Biochemist: A phenylalanine on a loop, close to a pair of arginines, stands out at this site. The target is a YbhB/YbcL family Raf kinase inhibitor-like protein from Methylovirgula, possibly a single domain of it.

Target: MNPKFERAIGKLLRGVRANEKYLALNDHRFTTTPVSISLTSSAFVEGSAMPKRYAGQGVGDNLSPPLGWADLPAATRELVLIMQDPDAPLPRPVTHVAVTGIPVGWTGLAEGALAATAGPPLAFVQGSFGRTGYAGPRPVLGHGAHRYVFQLFALSRSLVLPPQPKLDLVLSGIADTLLARGVLVGTYERS

Starting minibinder: QEELSEEEEEEMAEREEAQEEKKADLRIMAALFRRLRKHIKERAPEGTEEEREEFREALAEVEKEFAEFRKQMNEEEEELEEEEEEARRRRRQ

This is the structural model for those sequences.
């Protein structure tokens, strides 16, 4: 895309952000469930800039960052990860990856683990704009810093879903079985 | 149906991924354009006549750039479709 054009859009939309009520973390069905899972990355600390290598196609290397977690409830049977940008100048947060089927025995995801070619046990939810698998940060030029919210959900039962479900169906499945949540926020800006 | 070689399967998967990336970019651009139009319309009643003219000119520029982007994407889609059809013909031979 033409950088001058993108920057003009970014500047004109600088004060426009998505409605945060549509973040998965802010779903009414989840608000009473503790945010007790420790979710971290070895590549960046909470609230800090994500290294360029994790930025999306055309900006960085489009590699998913390494993630680690701890403090899962003992009853956990499956994990779900959803990465969203609530700062995009669009009506709803952009979903950069959503994946189900993460086994309870895993303590993290290696760098690049969420490539679209990843297979079982991981099952991808279709992300925003028809993508599957990890689509790294590509915030609009000149729009300011965007938050990239990694949201981990520990479930008491495995989800039973059709192939490539819409995010809303996944959230409904999470609501029935949710034990605990974890949150990690990274940032990225293009100027 | 004849089975593809590993190299042919990998090449087709890479082309399909590239095409899906370009389609996603077009959808993102269309969404940004619609949001920009809405934003300009919401602000127009509050601005001076000079400010409204500036927004109108900015919108015209954005519309020009988006039309050019869409034209490029359509041309690239046509090229990919031709390459896929040629590959299918070679497999049938």
């Amino acid at each position: 895309m033409n950088p001058k054009f993108e920057r003009a859009i970014g500047k004109l939309l600088r004060g426009v952000r998505a409605n945060e009520k549509y973040l998965a973390l802010n779903d009414h069905r989840f608000t009473t469930t503790p945010v007790s899972i420790s979710l971290t990355s070895s590549a960046f600390v909470e609230g800090s800039a994500m290294p360029k290598r994790y930025a999306g196609q055309g900006v960085g290397d489009n590699l998913s960052p390494p993630l680690g977690w701890a403090d899962l409830p003992a009853a956990t049977r499956e994990l779900v990860l959803i990465m969203q940008d609530p700062d995009a100048p669009l009506p709803r947060p952009v979903t950069h990856v959503a994946v189900t089927g993460i086994p309870v025995g895993w303590t993290g995801l290696a760098e690049g683990a969420l490539a679209a070619t990843a297979g079982p046990p991981l099952a991808f939810v279709q992300g925003s704009f028809g993508r599957t698998g990890y689509a790294g940060p590509r915030p609009v030029l000149g729009h300011g810093a965007h938050r990239y919210v990694f949201q981990l959900f520990a479930l008491s039962r495995s989800l039973v879903l059709p192939p490539q479900p819409k995010l809303d169906l996944v959230l409904s499945g999470i609501a029935d079985t949710l034990l605990a949540r974890g949150v990690l926020v990274g940032t990225y800006e293009r100027s | 149906q004849e089975e593809l070689s590993e190299e042919e399967e990998e090449e087709m998967a890479e082309r399909e991924e590239a095409q899906e990336e370009k389609k996603a970019d077009l959808r993102i651009m269309a969404a940004l354009f619609r949001r920009l139009r809405k934003h300009i319309k919401e602000r127009a009643p509050e601005g001076t006549e000079e400010e409204r003219e500036e927004f109108r000119e900015a919108l015209a520029e954005v519309e020009k750039e988006f039309a050019e982007f869409r034209k490029q994407m359509n041309e690239e889609e046509e090229e990919l479709e031709e390459e896929e059809e040629e590959a299918r013909r070679r497999r049938r031979q």

What kind of evidence do we have?

Structural biologist: The structures and outcomes are all computed, with no measured affinities behind them. Each step is compared with the template, the best design up to that point.

Biochemist: What does swapping binder leucine 36 to tryptophan do?

Structural biologist: Predicted affinity decreases sharply. Leu36, on the binder's first helix, nestles against the target's helical Ile9, Leu12 and Leu13. With tryptophan, no reliable complex emerges, probably because the ring is too bulky for that space.

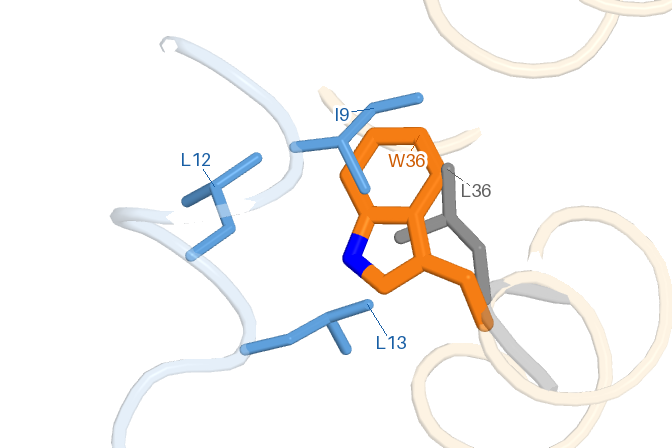
Leucine 36 to tryptophan beside target Ile9, Leu12 and Leu13, with the old side chain gray, the new one orange and target residues blue. Only one of the repeated predictions is pictured each time, with dashes for its possible hydrogen bonds; the discussion ignores those that don't recur across predictions.

Biochemist: And methionine 29 to glycine, on the same helix?

Structural biologist: It is predicted to be harmless. Met29 rests on target Met1, which glycine only grazes, while binder Glu21 picks up target Gln57. The methionine contact seems dispensable here, but with no gain, the template stands.

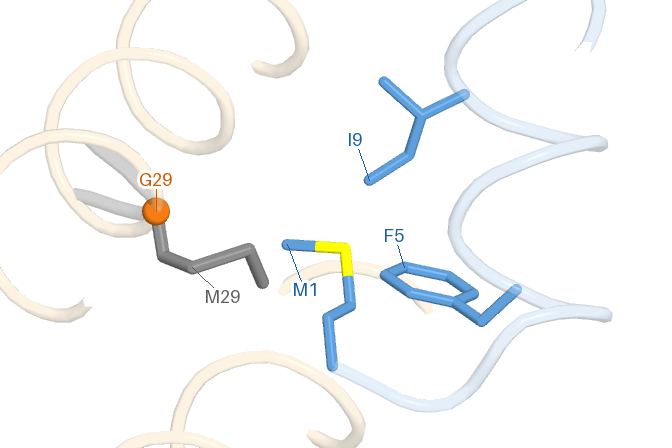
Methionine 29 to glycine near target Met1, Phe5 and Ile9.

Biochemist: What about alanine 31 to glycine?

Structural biologist: That is expected to hurt. Ala31 lies against the target's loop phenylalanine, Phe129, and the variant has no dependable placement. Glycine removes a methyl group and tends to loosen helices; either could be responsible.

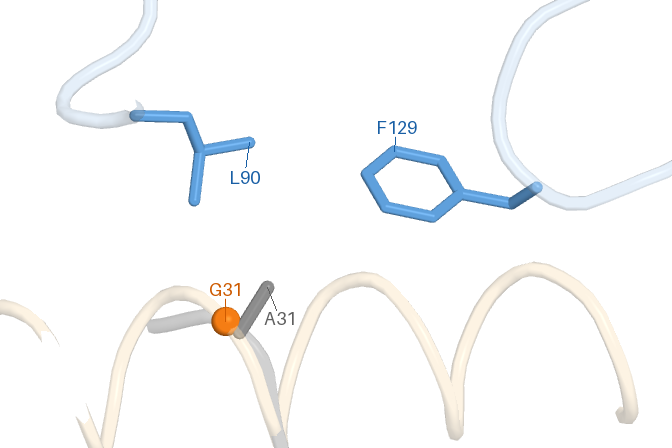
Alanine 31 to glycine near target Leu90 and Phe129.

Biochemist: Suppose we pair histidine 39 to tyrosine with alanine 58 to leucine?

Structural biologist: Predicted affinity increases, making this the template. His39 hydrogen-bonds to the backbone of target Leu12 and touches Leu13 and Val16; tyrosine gives up the bond but lies across all three. On the second helix, Ala58 only brushes Leu12, whereas leucine reaches target Phe5 and Ile9. Binder Leu32 also gains Ile9. Better coverage of this greasy surface plausibly helps, though neither swap can be credited alone.

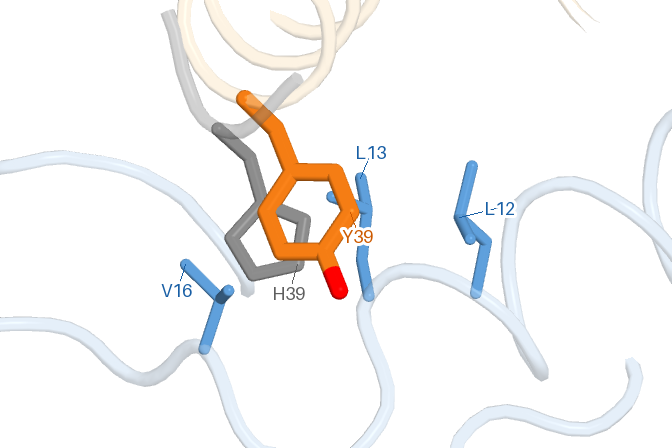
Histidine 39 to tyrosine against target Leu12, Leu13 and Val16.

Biochemist: How does glutamate 65 to proline fare, further along the second helix?

Structural biologist: It ranks worse. Glu65 contacts target Asn2 and hydrogen-bonds to its backbone. Proline loses that, merely skims Phe5, and may distort the helix. Although binder Leu58 gains Leu12, Leu32 leaves Ile9 and Glu21 loses its salt bridge to target Arg131.

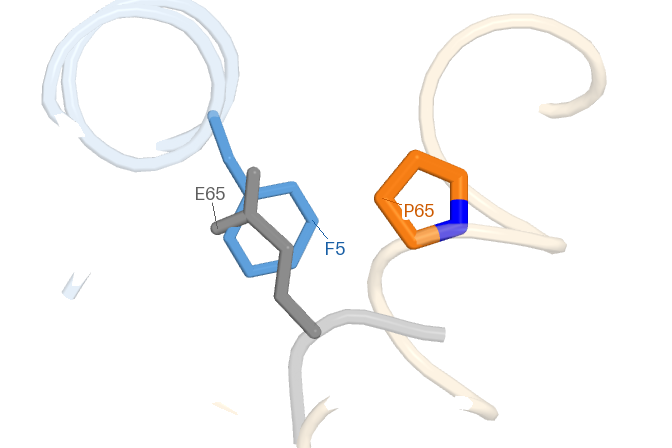
Glutamate 65 to proline near target Phe5, with the old binder laid onto the new pose.

Biochemist: And glutamate 65 to leucine?

Structural biologist: Predicted affinity is much lower, and the binder's position becomes uncertain. Leucine suits helices, so the likelier problem is that its side chain cannot hydrogen-bond to the Asn2 backbone. We keep glutamate.

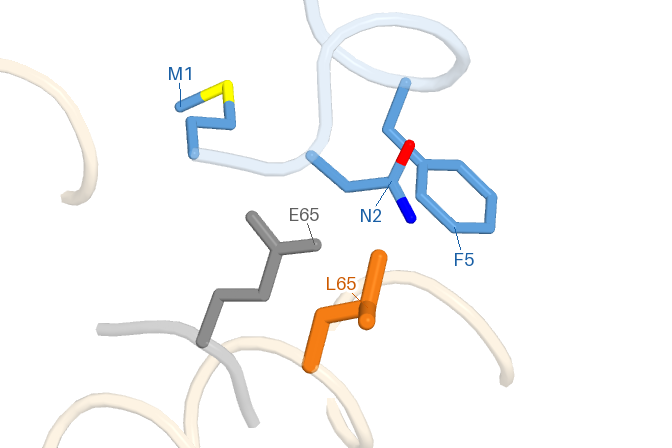
Glutamate 65 to leucine near target Met1, Asn2 and Phe5, with the variant laid onto the earlier design's pose.

Biochemist: What happens with valine 62 to alanine, also on the second helix?

Structural biologist: It is expected to help greatly and becomes the template. Val62 presses on target Ile9, while alanine scarcely reaches Phe5. However, binder Phe33 now meets target Met1, Phe5 and Ile9. The smaller side chain may let that ring settle in, outweighing the loss of Glu21's salt bridge to Arg131.

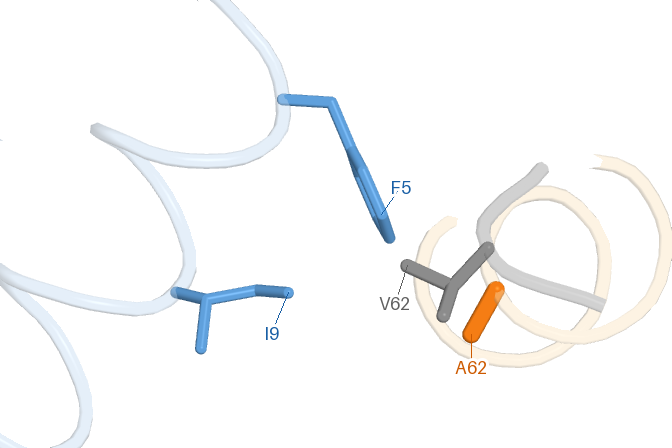
Valine 62 to alanine near target Phe5 and Ile9.

Biochemist: Then tyrosine 39 to phenylalanine, together with alanine 62 to isoleucine?

Structural biologist: The pair ranks far worse. Phe39 keeps tyrosine's contacts with Leu12, Leu13 and Val16. Ile62 reaches Ile9, but binder Phe33 and Leu58 both lose Phe5, and Glu65 loses Met1. Crowding at 62 would fit the valine result, although the missing tyrosine hydroxyl could also matter.

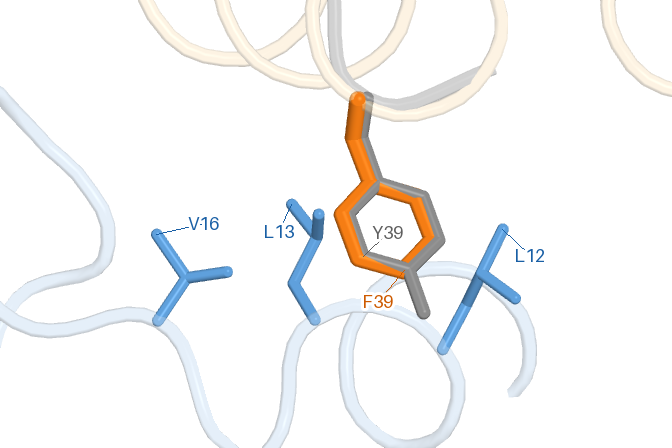
Tyrosine 39 to phenylalanine against target Leu12, Leu13 and Val16.

Biochemist: What of glutamate 17 to asparagine with glutamate 84 to alanine?

Structural biologist: Predicted affinity is essentially unchanged, so neither is kept. These positions, one on each helix, make no lasting contact with the target before or after.

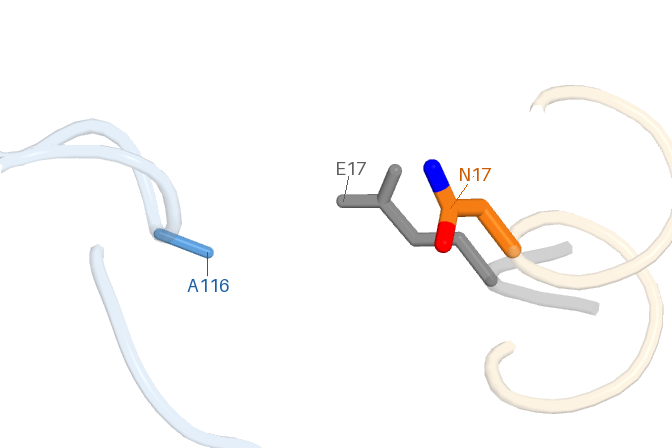
Glutamate 17 to asparagine, shown with target Ala116.

Biochemist: And glutamate 21 to aspartate, on the first helix?

Structural biologist: It ranks about level and is not adopted. In this template Glu21 only brushes target Arg131, as does the shorter aspartate, so there seems little to lose.

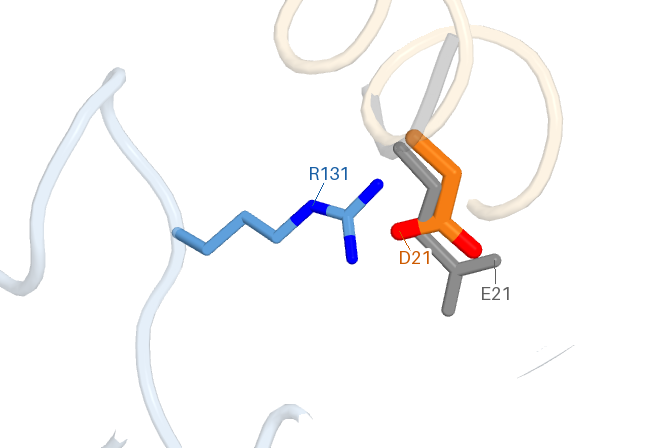
Glutamate 21 to aspartate near target Arg131.

Biochemist: How about leucine 32 to phenylalanine plus leucine 58 to glutamine?

Structural biologist: Together they are predicted to be very harmful. Leu32 sits between target Ile9 and the loop residue Val140, and Leu58 leans on Phe5. The variant finds no convincing fit. A bulky ring at 32, a polar amide against Phe5, or both could be the cause.

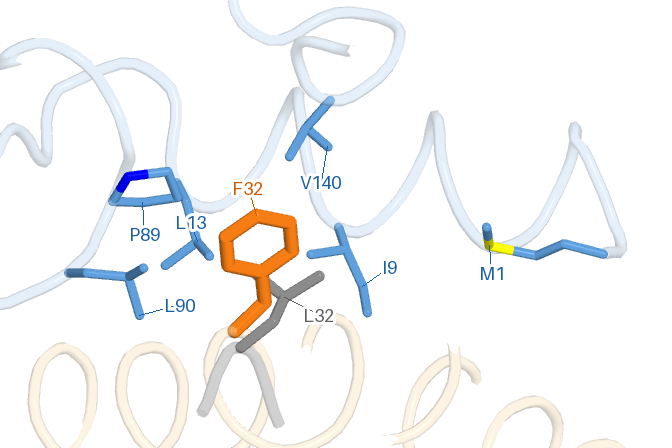
Leucine 32 to phenylalanine among target Ile9, Pro89, Leu90 and Val140.

Biochemist: What does arginine 27 to leucine change?

Structural biologist: Predicted affinity holds steady, and the template stays. Arg27, on the first helix, lies against target Phe129 and hydrogen-bonds to its backbone. Leucine keeps only the nonpolar contact, while Glu21 gains Gln57. That hydrogen bond appears optional.

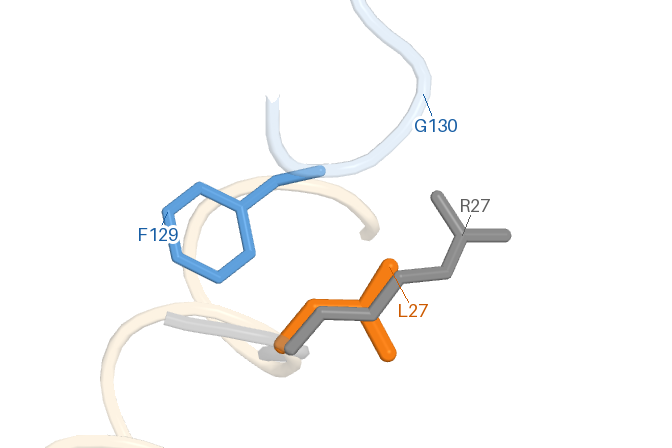
Arginine 27 to leucine beside target Phe129 and Gly130.

Biochemist: And leucine 32 to threonine?

Structural biologist: Predicted affinity decreases steeply. Instead of leucine's firm contacts with Ile9 and Val140, threonine only grazes target Ile9, Pro89 and Leu90. Binder Leu36 gains Leu13, but Glu65 loses its bond to Asn2. Threonine is probably too short and polar for this hydrophobic spot.

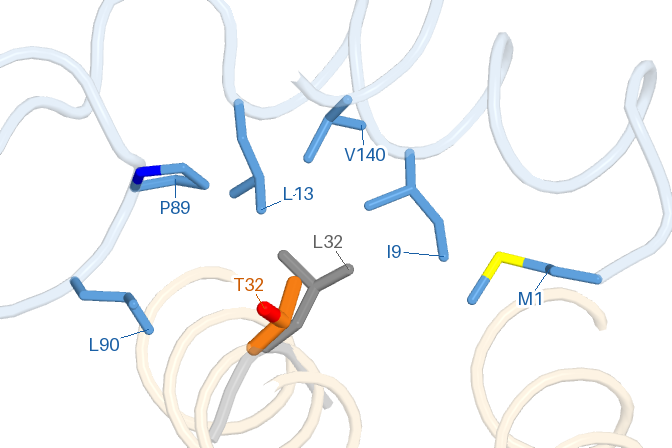
Leucine 32 to threonine among target Ile9, Pro89, Leu90 and Val140.

Biochemist: What about leucine 32 to glutamine?

Structural biologist: This ranks far worse, with no trustworthy bound arrangement. Glutamine has the reach, but its amide would presumably lack hydrogen-bond partners between Ile9 and Val140. Leucine remains.

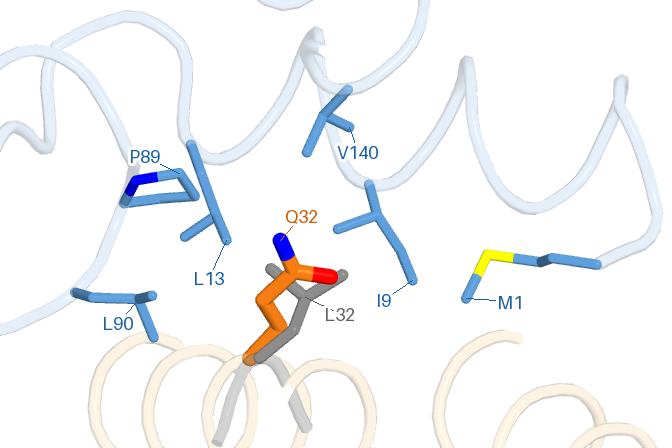
Leucine 32 to glutamine among target Ile9, Pro89, Leu90 and Val140.

Biochemist: And isoleucine 28 to glutamine, one helical turn away?

Structural biologist: That is predicted to be helpful, and it becomes the template. Ile28 rests against target Phe129; glutamine preserves this and adds a hydrogen bond to Arg131. Binder Glu21 regains its salt bridge to that arginine, though Ala31 slips off Phe129. An amide seems well suited to a place where an aromatic ring borders a charged group.

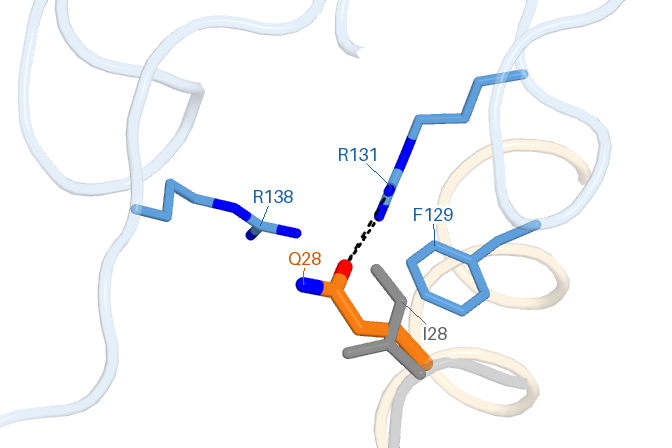
Isoleucine 28 to glutamine near target Phe129, Arg131 and Arg138.

Biochemist: How does glutamate 65 to glutamine compare?

Structural biologist: It is predicted to be harmless, though not worth adopting. Both residues touch target Met1 and Phe5 and hydrogen-bond to the Asn2 backbone. Taken with proline and leucine, this suggests that hydrogen bonding matters more here than charge.

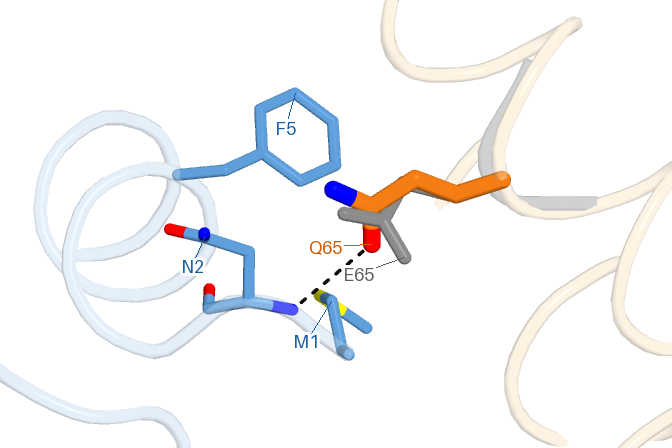
Glutamate 65 to glutamine beside target Met1, Asn2 and Phe5.

Biochemist: What about methionine 29 to glutamine?

Structural biologist: Predicted affinity is lower, so methionine stays. Glutamine still contacts target Met1, but binder Glu65 no longer does. Since glycine is tolerated in an earlier template, the contacts do not fully explain this; a polar group here may cost more than a gap.

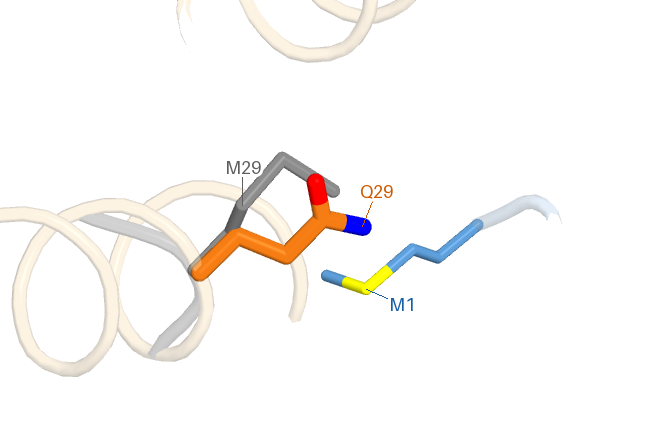
Methionine 29 to glutamine beside target Met1.

Biochemist: And glutamate 21 to aspartate in this template?

Structural biologist: It ranks about the same and is set aside. Aspartate loses the salt bridge and hardly reaches Arg131, while binder Leu36 gains Leu13. That bridge apparently contributes little, perhaps because binder Asp25 and Gln28 also engage the arginine.

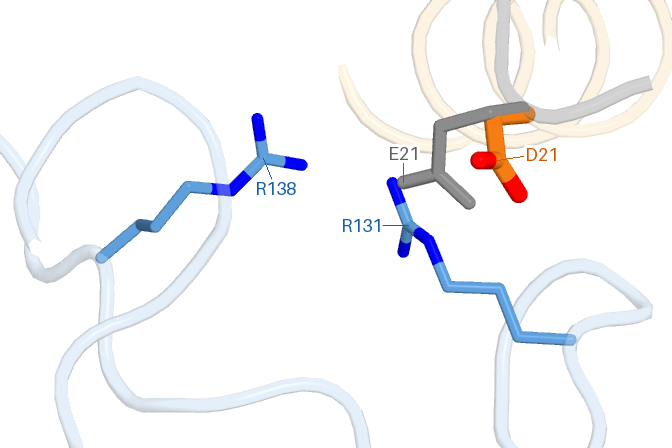
Glutamate 21 to aspartate near target Arg131 and Arg138.

Biochemist: Which design comes out best overall?

Structural biologist: The one combining histidine 39 to tyrosine, alanine 58 to leucine, valine 62 to alanine and isoleucine 28 to glutamine. It ranks far better than the start, and its interface is predicted with confidence.

Final design: QEELSEEEEEEMAEREEAQEEKKADLRQMAALFRRLRKYIKERAPEGTEEEREEFRELLAEAEKEFAEFRKQMNEEEEELEEEEEEARRRRRQ

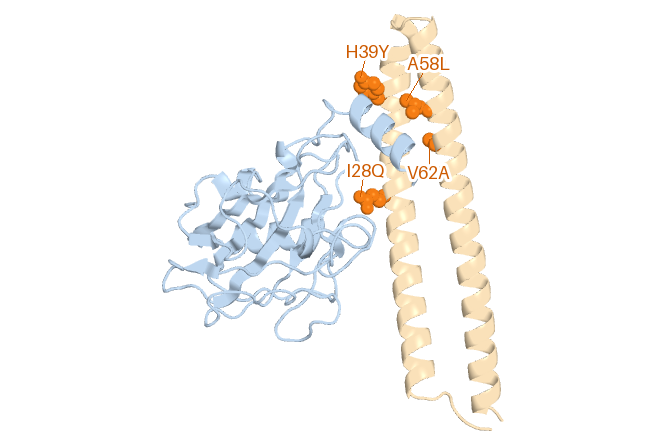
The whole final complex, with the target pale blue, the binder pale orange and side chains that differ from the start as orange spheres.

Biochemist: So what does this target want from a binder?

Structural biologist: The predictions favor hydrophobic cover for its Phe5, Ile9, Leu12, Leu13 and Val16. The binder supplies this with leucines at 32 and 36 and Phe33, plus Tyr39 and Leu58, whose benefit is only seen jointly. A small alanine at 62 seems to leave room for them.

Around that core, they favor polar partners: glutamine at 28 for target Phe129 and Arg131, and glutamate or glutamine at 65 for the Asn2 backbone. Binder Asp25 pairs with Arg131 and Arg138, though no swap tests it. Positions 21 and 27 tolerate the alternatives tried.

They disfavor tryptophan at 36, polar residues at 32, glycine at 31, glutamine at 29, proline or leucine at 65, and larger branched side chains at 62.